A Minibinder for the Strand Edge of a TnsA Domain

An exposed strand edge poses two chemical problems: its backbone needs hydrogen-bonding partners in the correct register, and the side chains around it need partners of matching shape and charge. The site studied here, on a TnsA endonuclease N-terminal domain-containing protein from Methylobacterium, combined such an edge with nonpolar and basic surroundings. All structures and changes in binding described here were computed, and none was measured.

Target sequence: MRLRSRLEYRHAMLCELDGDVAWFCEEPVVIRYRLGDRLATHRVDAYVQTKLSCDFVELKYEDDAASAENEARWPWIARAVNALGLGYRVLTERHVIDSLRAETALAVFERRMTRLPELTRIRAIVDAVTERGSVSAGDLVAAFADCLDLNTVFALARHGHLAVDLDAAAGPGMGVRRGAGPFRRIGLAAGGDRS

Starting binder sequence: MRRRRRRSAVLNIDDGNITLTLSVDGRPVIVTYDGDDDRFVIELFDDDDDDDDLLASIEVLKRSAGFRLRFVQNILERYLDDDD

In silico complex, binder last:
Amino acid sequence: MRLRSRLEYRHAMLCELDGDVAWFCEEPVVIRYRLGDRLATHRVDAYVQTKLSCDFVELKYEDDAASAENEARWPWIARAVNALGLGYRVLTERHVIDSLRAETALAVFERRMTRLPELTRIRAIVDAVTERGSVSAGDLVAAFADCLDLNTVFALARHGHLAVDLDAAAGPGMGVRRGAGPFRRIGLAAGGDRS
Amino acid sequence: MRRRRRRSAVLNIDDGNITLTLSVDGRPVIVTYDGDDDRFVIELFDDDDDDDDLLASIEVLKRSAGFRLRFVQNILERYLDDDD
Repeated sequence: MRLRSRLEYRHAMLCELDGDVAWFCEEPVVIRYRLGDRLATHRVDAYVQTKLSCDFVELKYEDDAASAENEARWPWIARAVNALGLGYRVLTERHVIDSLRAETALAVFERRMTRLPELTRIRAIVDAVTERGSVSAGDLVAAFADCLDLNTVFALARHGHLAVDLDAAAGPGMGVRRGAGPFRRIGLAAGGDRS
Repeated sequence: MRRRRRRSAVLNIDDGNITLTLSVDGRPVIVTYDGDDDRFVIELFDDDDDDDDLLASIEVLKRSAGFRLRFVQNILERYLDDDD
């Protein structure tokens, strides 16, 4: 099924689970940009901020992203965006659906946890990970077996306490590090449900 | 690529509108808040021309003050960045 909302949903899932993403939002801006001797208008699909970069993101299926119309205009939009110190990325289903990273994010997202540990236990778990820098999910579960299983690790990652390595298959061998924190997505709470 | 930087910032408040103009090496970036329409716009002009050639105009669609502030922070950080 080839819906634009599917790309947006999967991209948002990746951003929510990515420990390097401090903040993101959808449909951040409309940009009017110089295209030859005229101004053209474009609505940008997403904005993503990490410690290292701030990017505008376009979400297109691969054949649409590579269309003659889009290939002609991408460089002009990128020029304008880059001049403000922002990055410009075009992402397709290959990135947000059909990649190991996207499959791992879906697996993490779909594993349910009915409750998180108490805050004192969450702090102990986060401190243990912080001290080591990175630890396997299996080793972390073993160290806190009275309150932590793999689903709880993923729930903690969903809430920003931990960050899992989305470039690995979801499982005990997956790397885990300190998350960006539970309030990193303040801008995402507004309106939320778009499509 | 190394450039000599010129730094200027001008804040104007006129009749409920706020305009912040930043200039880095002759390229104006103008951030405008229109209080009547609640519109937040960032305008970028070409550095190869006199100040009249608009390169891009970015209208922020989210009306959250936090989101708008984040764009201003990004622009200010680039303006204040001493590294080339």

In the 84-residue starting design, binder residues 54 to 61 paired their backbone with the target between Arg34 and Pro28. The binder's sheet touched the target helix bearing Ala83 and Leu84, while its own helix lay against the target's Trp23, Tyr47 and Phe56. All mutations were made in the binder, each set on the running best.

The first candidate carried Ser57Lys, Leu61Val and Arg70Asn, and its affinity was estimated to be lower than that of the starting design. Lys57 kept the backbone hydrogen bond to the target's Arg32 but put a positive charge beside it. The shorter Val61 lost packing against the target's Pro28 and Arg43, and Asn70 exchanged packing on Trp23 and Gln49 for a hydrogen bond to Gln49. Any of these could have contributed.

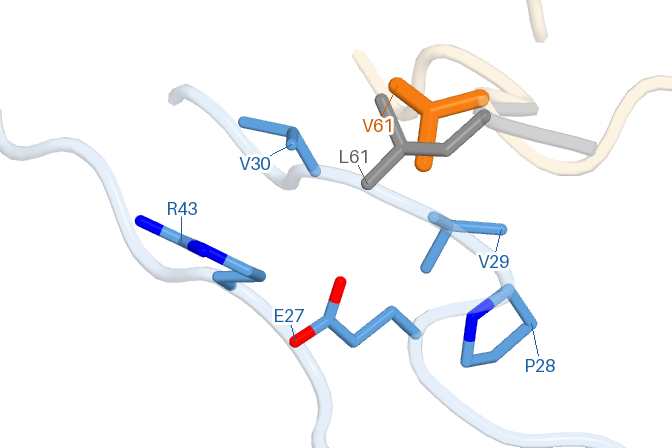
Leu61Val beside the target's Pro28, Val29, Val30 and Arg43, with the old side chain gray, the new one orange and target residues blue. Only one of the repeated predictions is pictured each time, with dashes for its possible hydrogen bonds; the text goes by what most predictions agree on, which may be fewer bonds.

Ser57Glu and Phe67Ile came next. According to the prediction, this variant bound better than the running best. Glu57 retained the backbone bond to the target's Arg32 and added packing and a salt bridge with it. Ile67 kept only Trp23 of the target residues that phenylalanine had touched, giving up Cys25, Pro28 and Tyr47. Charge pairing offered the readier explanation, although neither mutation was tested alone. Both were carried forward.

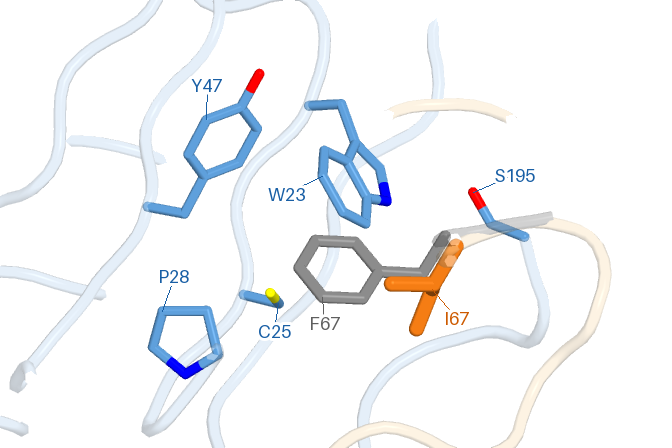
Phe67Ile near the target's Trp23, Cys25, Pro28 and Tyr47.

The Glu59Thr and Ile67Phe variant, set against the new running best, was predicted to be a weaker binder. Thr59 preserved the backbone bond to the target's Val30, and the restored ring at 67 reached Cys25 as well as Trp23. Elsewhere, the binder's Val29 and Ile42 left the target's Leu84 while other contacts formed. The contacts gave no clear reason for the decline.

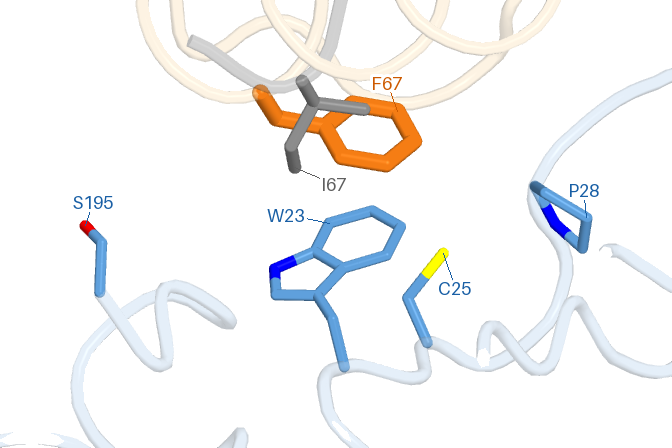
Ile67Phe with the target's Trp23, Cys25 and Pro28.

With Glu57Ile, Ile67Phe and Asn74Gln, the estimated affinity was far lower than that of the running best. Ile57 lost the salt bridge and packing with the target's Arg32, and the longer Gln74 lost the hydrogen bond to Tyr47, packing on Gln49 and Cys54 instead. The binder also shifted position. Phe67 regained its original contacts, which apparently could not offset the other changes.

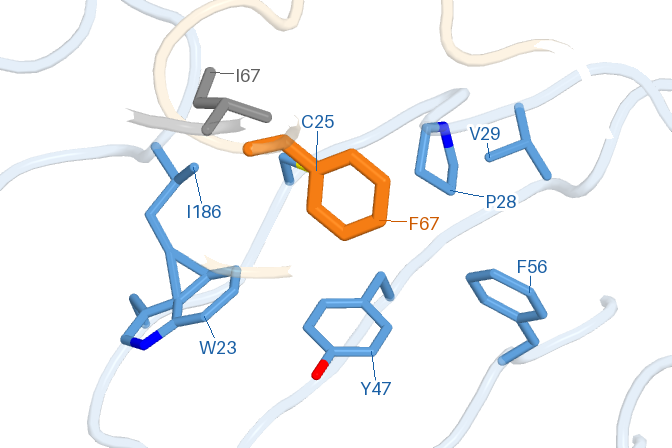
Ile67Phe among the target's Trp23, Cys25, Pro28, Tyr47 and Phe56.

The next candidate, Leu54Val with Ala56Arg, was predicted to bind far worse than the running best. No reliable placement on the target emerged. Previously, the backbone of Leu54 had bonded to the target's Arg34, and Ala56 had rested on Tyr33. A long cation may have fitted poorly in an alanine's space, particularly near the target's arginines.

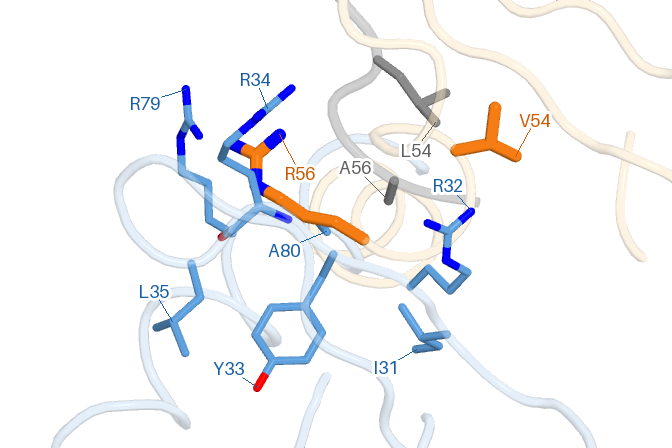
Ala56Arg and Leu54Val laid onto the earlier design's pose, near the target's Arg32, Tyr33, Arg34 and Arg79.

Ala56Val, Glu57Ile and Leu61Pro together gave a far weaker binder in the prediction, and its position was uncertain. Valine added bulk where Ala56 had met the target's Tyr33, and isoleucine removed the charge that had paired with Arg32. Leu61 had formed a backbone bond to the target's Pro28 while packing on Pro28, Val29 and Val30. Proline has no amide hydrogen and restricts the backbone, so it plausibly disturbed this end of the pairing.

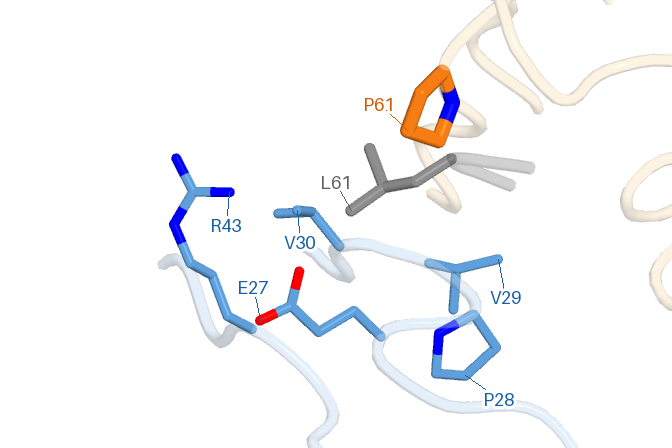
Leu61Pro with the target's Pro28, Val29, Val30 and Arg43.

For Arg27Ile and Lys62Val, affinity was estimated to fall far below that of the running best, and the complex could not be modelled with confidence. Arg27 had packed on the target's Ala83, close to the like charge of Arg79. Lys62 had packed on the target's Cys25 and bonded to the backbone of Glu26. Valine offers neither that reach nor a side-chain donor, which may have outweighed any relief from repulsion.

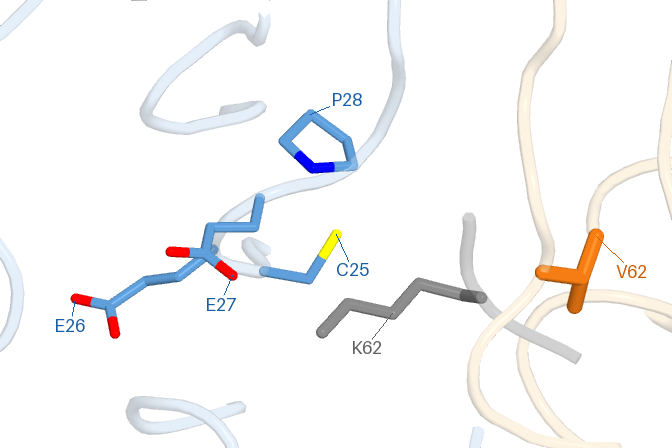
Lys62Val laid onto the earlier design's pose, beside the target's Cys25, Glu26, Glu27 and Pro28.

Another candidate combined Arg27Ser, Leu54Tyr and Ile67Gln. According to the prediction, it bound worse than the running best. Ser27 made no lasting contact, Tyr54 packed on the target's Leu39 without the backbone bond to Arg34, and the polar Gln67 left Trp23, only grazing Ile186. The binder's sheet also lost contacts with the target's Ala83 and Leu84, suggesting that the cost was spread across the interface.

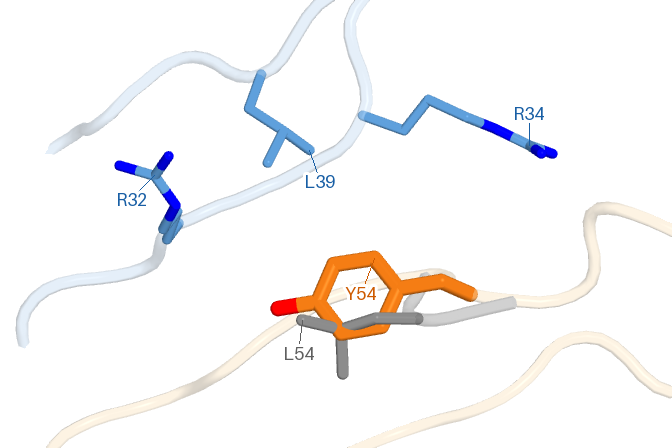
Leu54Tyr near the target's Arg32, Arg34 and Leu39.

The Val24Tyr, Leu55Arg and Arg70Met variant, set against the running best, was a far weaker predicted binder, with no dependable binding arrangement. Val24 had only brushed the target's Ala83, Leu55 had paired its backbone with Arg34, and Arg70 had lain against Trp23. Added positive charge near the target's Arg34 and Arg79 was one possible cause, and the bulk of tyrosine another.

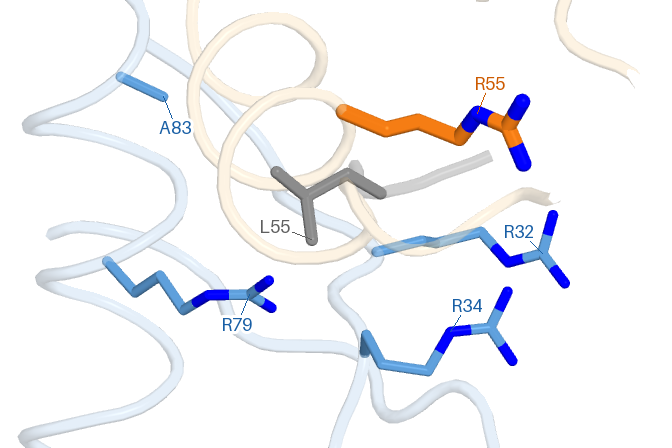
Leu55Arg laid onto the earlier design's pose, with the target's Arg32, Arg34, Arg79 and Ala83.

The affinity of the Glu57Asp, Leu61Tyr and Arg78Leu candidate was estimated to be far lower than that of the running best, and its placement was unresolved. Aspartate kept the charge that had paired with the target's Arg32 but shortened its reach. Tyrosine put a large ring where Leu61 had fitted against Pro28, Val29 and Val30, and leucine replaced the arginine that had rested on Gly85. Their effects could not be separated.

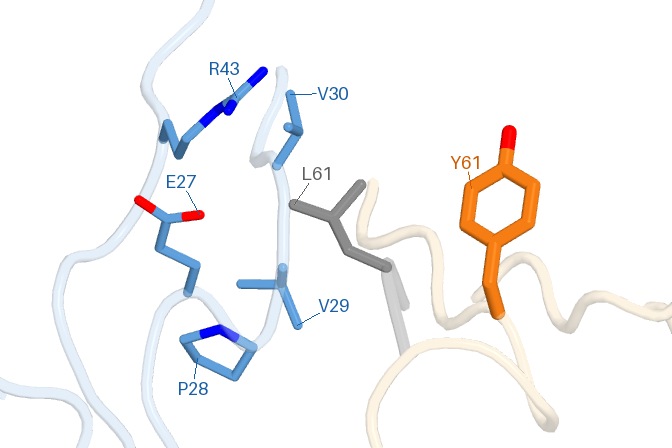
Leu61Tyr laid onto the earlier design's pose, beside the target's Pro28, Val29, Val30 and Arg43.

Ala56Phe with Ile58Arg was predicted to bind far worse than the running best, and yielded no trustworthy model of the complex. Ala56 had touched the target's Tyr33, and Ile58 had packed against Val29 and Ile31. Burying a charge among those nonpolar groups would be costly, and a phenyl ring at 56 may have crowded the paired strands.

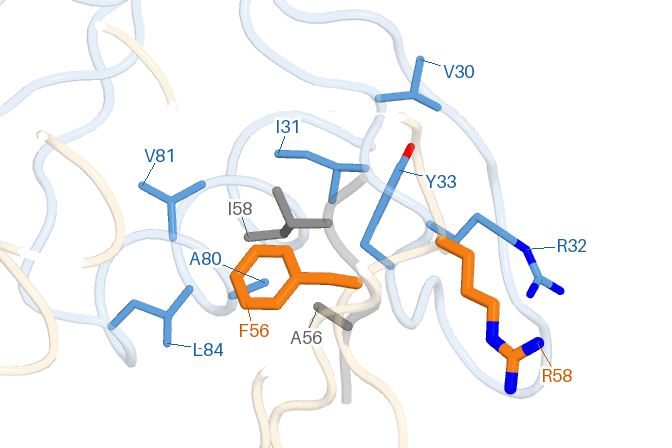
Ile58Arg and Ala56Phe laid onto the earlier design's pose, near the target's Ile31, Tyr33, Ala80 and Leu84.

Leu44Ile, Gly66Leu and Ile67Thr produced a variant modelled as a far weaker binder than the running best. Leu44 had covered the target's Ala80, Ala83 and Leu84, whereas isoleucine, branching nearer the backbone, reached only Leu84. The smaller Thr67 scarcely met the target's Trp23, and Leu66, like glycine, made no persistent contact. Thinner nonpolar packing at two places probably contributed.

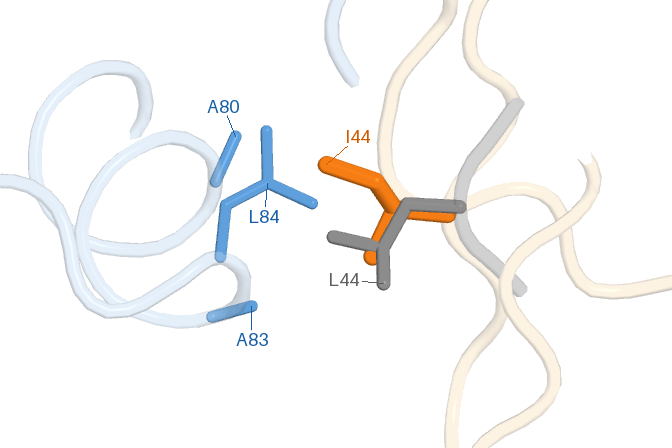
Leu44Ile against the target's Ala80, Ala83 and Leu84.

With Glu59Thr, Lys62Arg and Gly66Ala, the estimated affinity was higher than that of the running best. Thr59 kept the backbone bond to the target's Val30, Arg62 kept the packing on Cys25 but lost the bond to Glu26, and Ala66 had no stable target contact. Elsewhere, the binder's Ala56 settled against the target's Ala80 and Leu84, and Leu54 reached Leu39. The binder's Arg27 no longer lay close to the target's Arg79, although its Val29 and Ile42 left Leu84.

The local contacts did not explain the gain. Alanine favors helices more than glycine does, and threonine suits strands, so a steadier binder was one possibility. Glu59Thr had also appeared in a weaker candidate, however, and no single mutation could be credited. All three were carried forward.

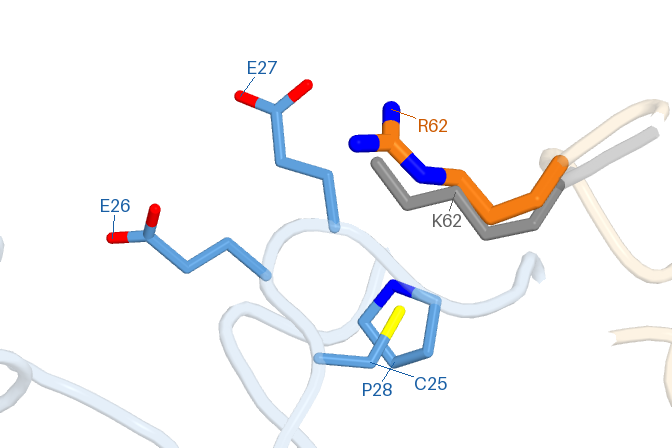
Lys62Arg beside the target's Cys25, Glu26, Glu27 and Pro28.

Ala56Val and Leu61Pro were then introduced. According to the prediction, this variant bound far worse than the updated running best. Val56 preserved the contacts with the target's Ala80 and Leu84. Pro61 lost the backbone bond to Pro28 and the packing on Val30 and Arg43, only skimming Pro28 and Val29, while the binder's Arg62 left Cys25. The damage centered on the proline, making it the likelier cause.

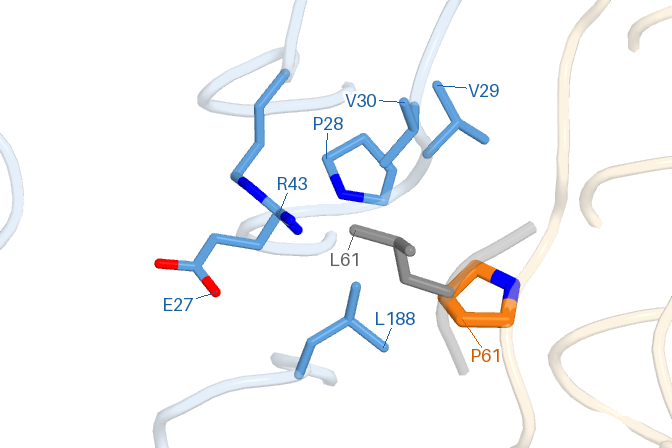
Leu61Pro near the target's Pro28, Val29, Val30 and Arg43.

The Glu57Ile and Arg70Asn variant, set against the running best, was predicted to be a far weaker binder. Ile57 held the backbone bond to the target's Arg32 but lost the salt bridge and packing, and Asn70 no longer reached Trp23. The binder's Leu54 and Ala56 also lost packing. A new salt bridge from the binder's Asp46 to the target's Arg79 apparently did not compensate.

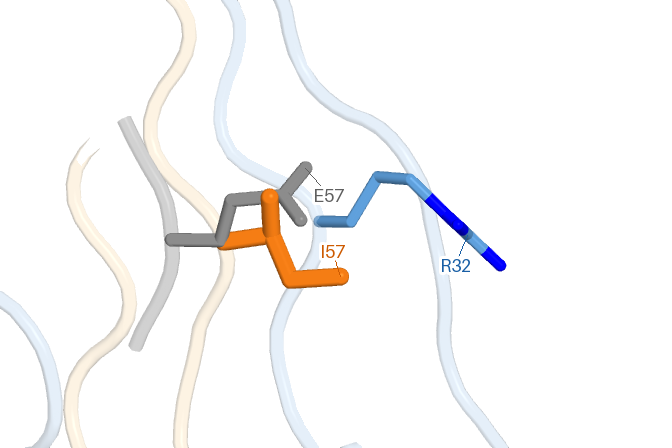
Glu57Ile beside the target's Arg32.

The best design overall carried Ser57Glu, Glu59Thr, Lys62Arg, Gly66Ala and Phe67Ile. It was predicted to bind better than the starting design, and its interface was modelled with confidence.

Final binder sequence: MRRRRRRSAVLNIDDGNITLTLSVDGRPVIVTYDGDDDRFVIELFDDDDDDDDLLAEITVLRRSAAIRLRFVQNILERYLDDDD

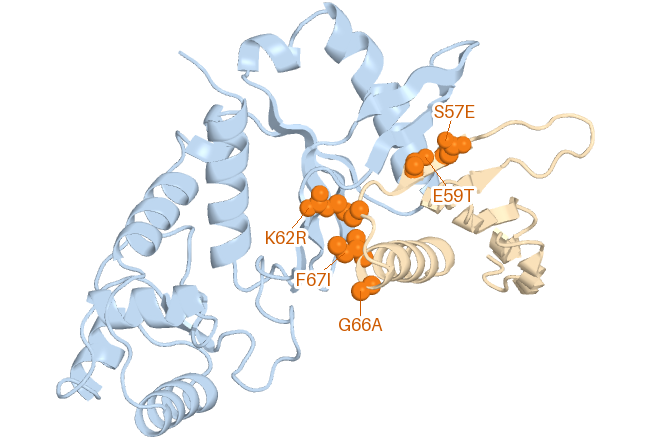
The whole final complex, with the target pale blue, the binder pale orange and side chains that differ from the start as orange spheres.

Because mutations always came in groups, the preferences at single positions remained inferences. The predictions favored an intact pairing strand, with backbone bonds from binder positions 54, 57, 59 and 61 to the target's Arg34, Arg32, Val30 and Pro28. Along it, they favored a small Ala56, Glu57 opposite Arg32, a nonpolar Ile58, and Leu61 followed by a long basic residue. Around it, they favored Leu44 on the target's helix, Ile67 and Arg70 on Trp23, and Asn74 bonded to Tyr47 and Gln49. The binder's Phe71 and Ile75 supplied further nonpolar packing but were never varied.

The changes to avoid, as far as the predictions showed, were new positive charge at binder positions 55 to 58, bulk at 56, loss of glutamate at 57, proline or a differently sized residue at 61, and polar groups or a return to phenylalanine at 67.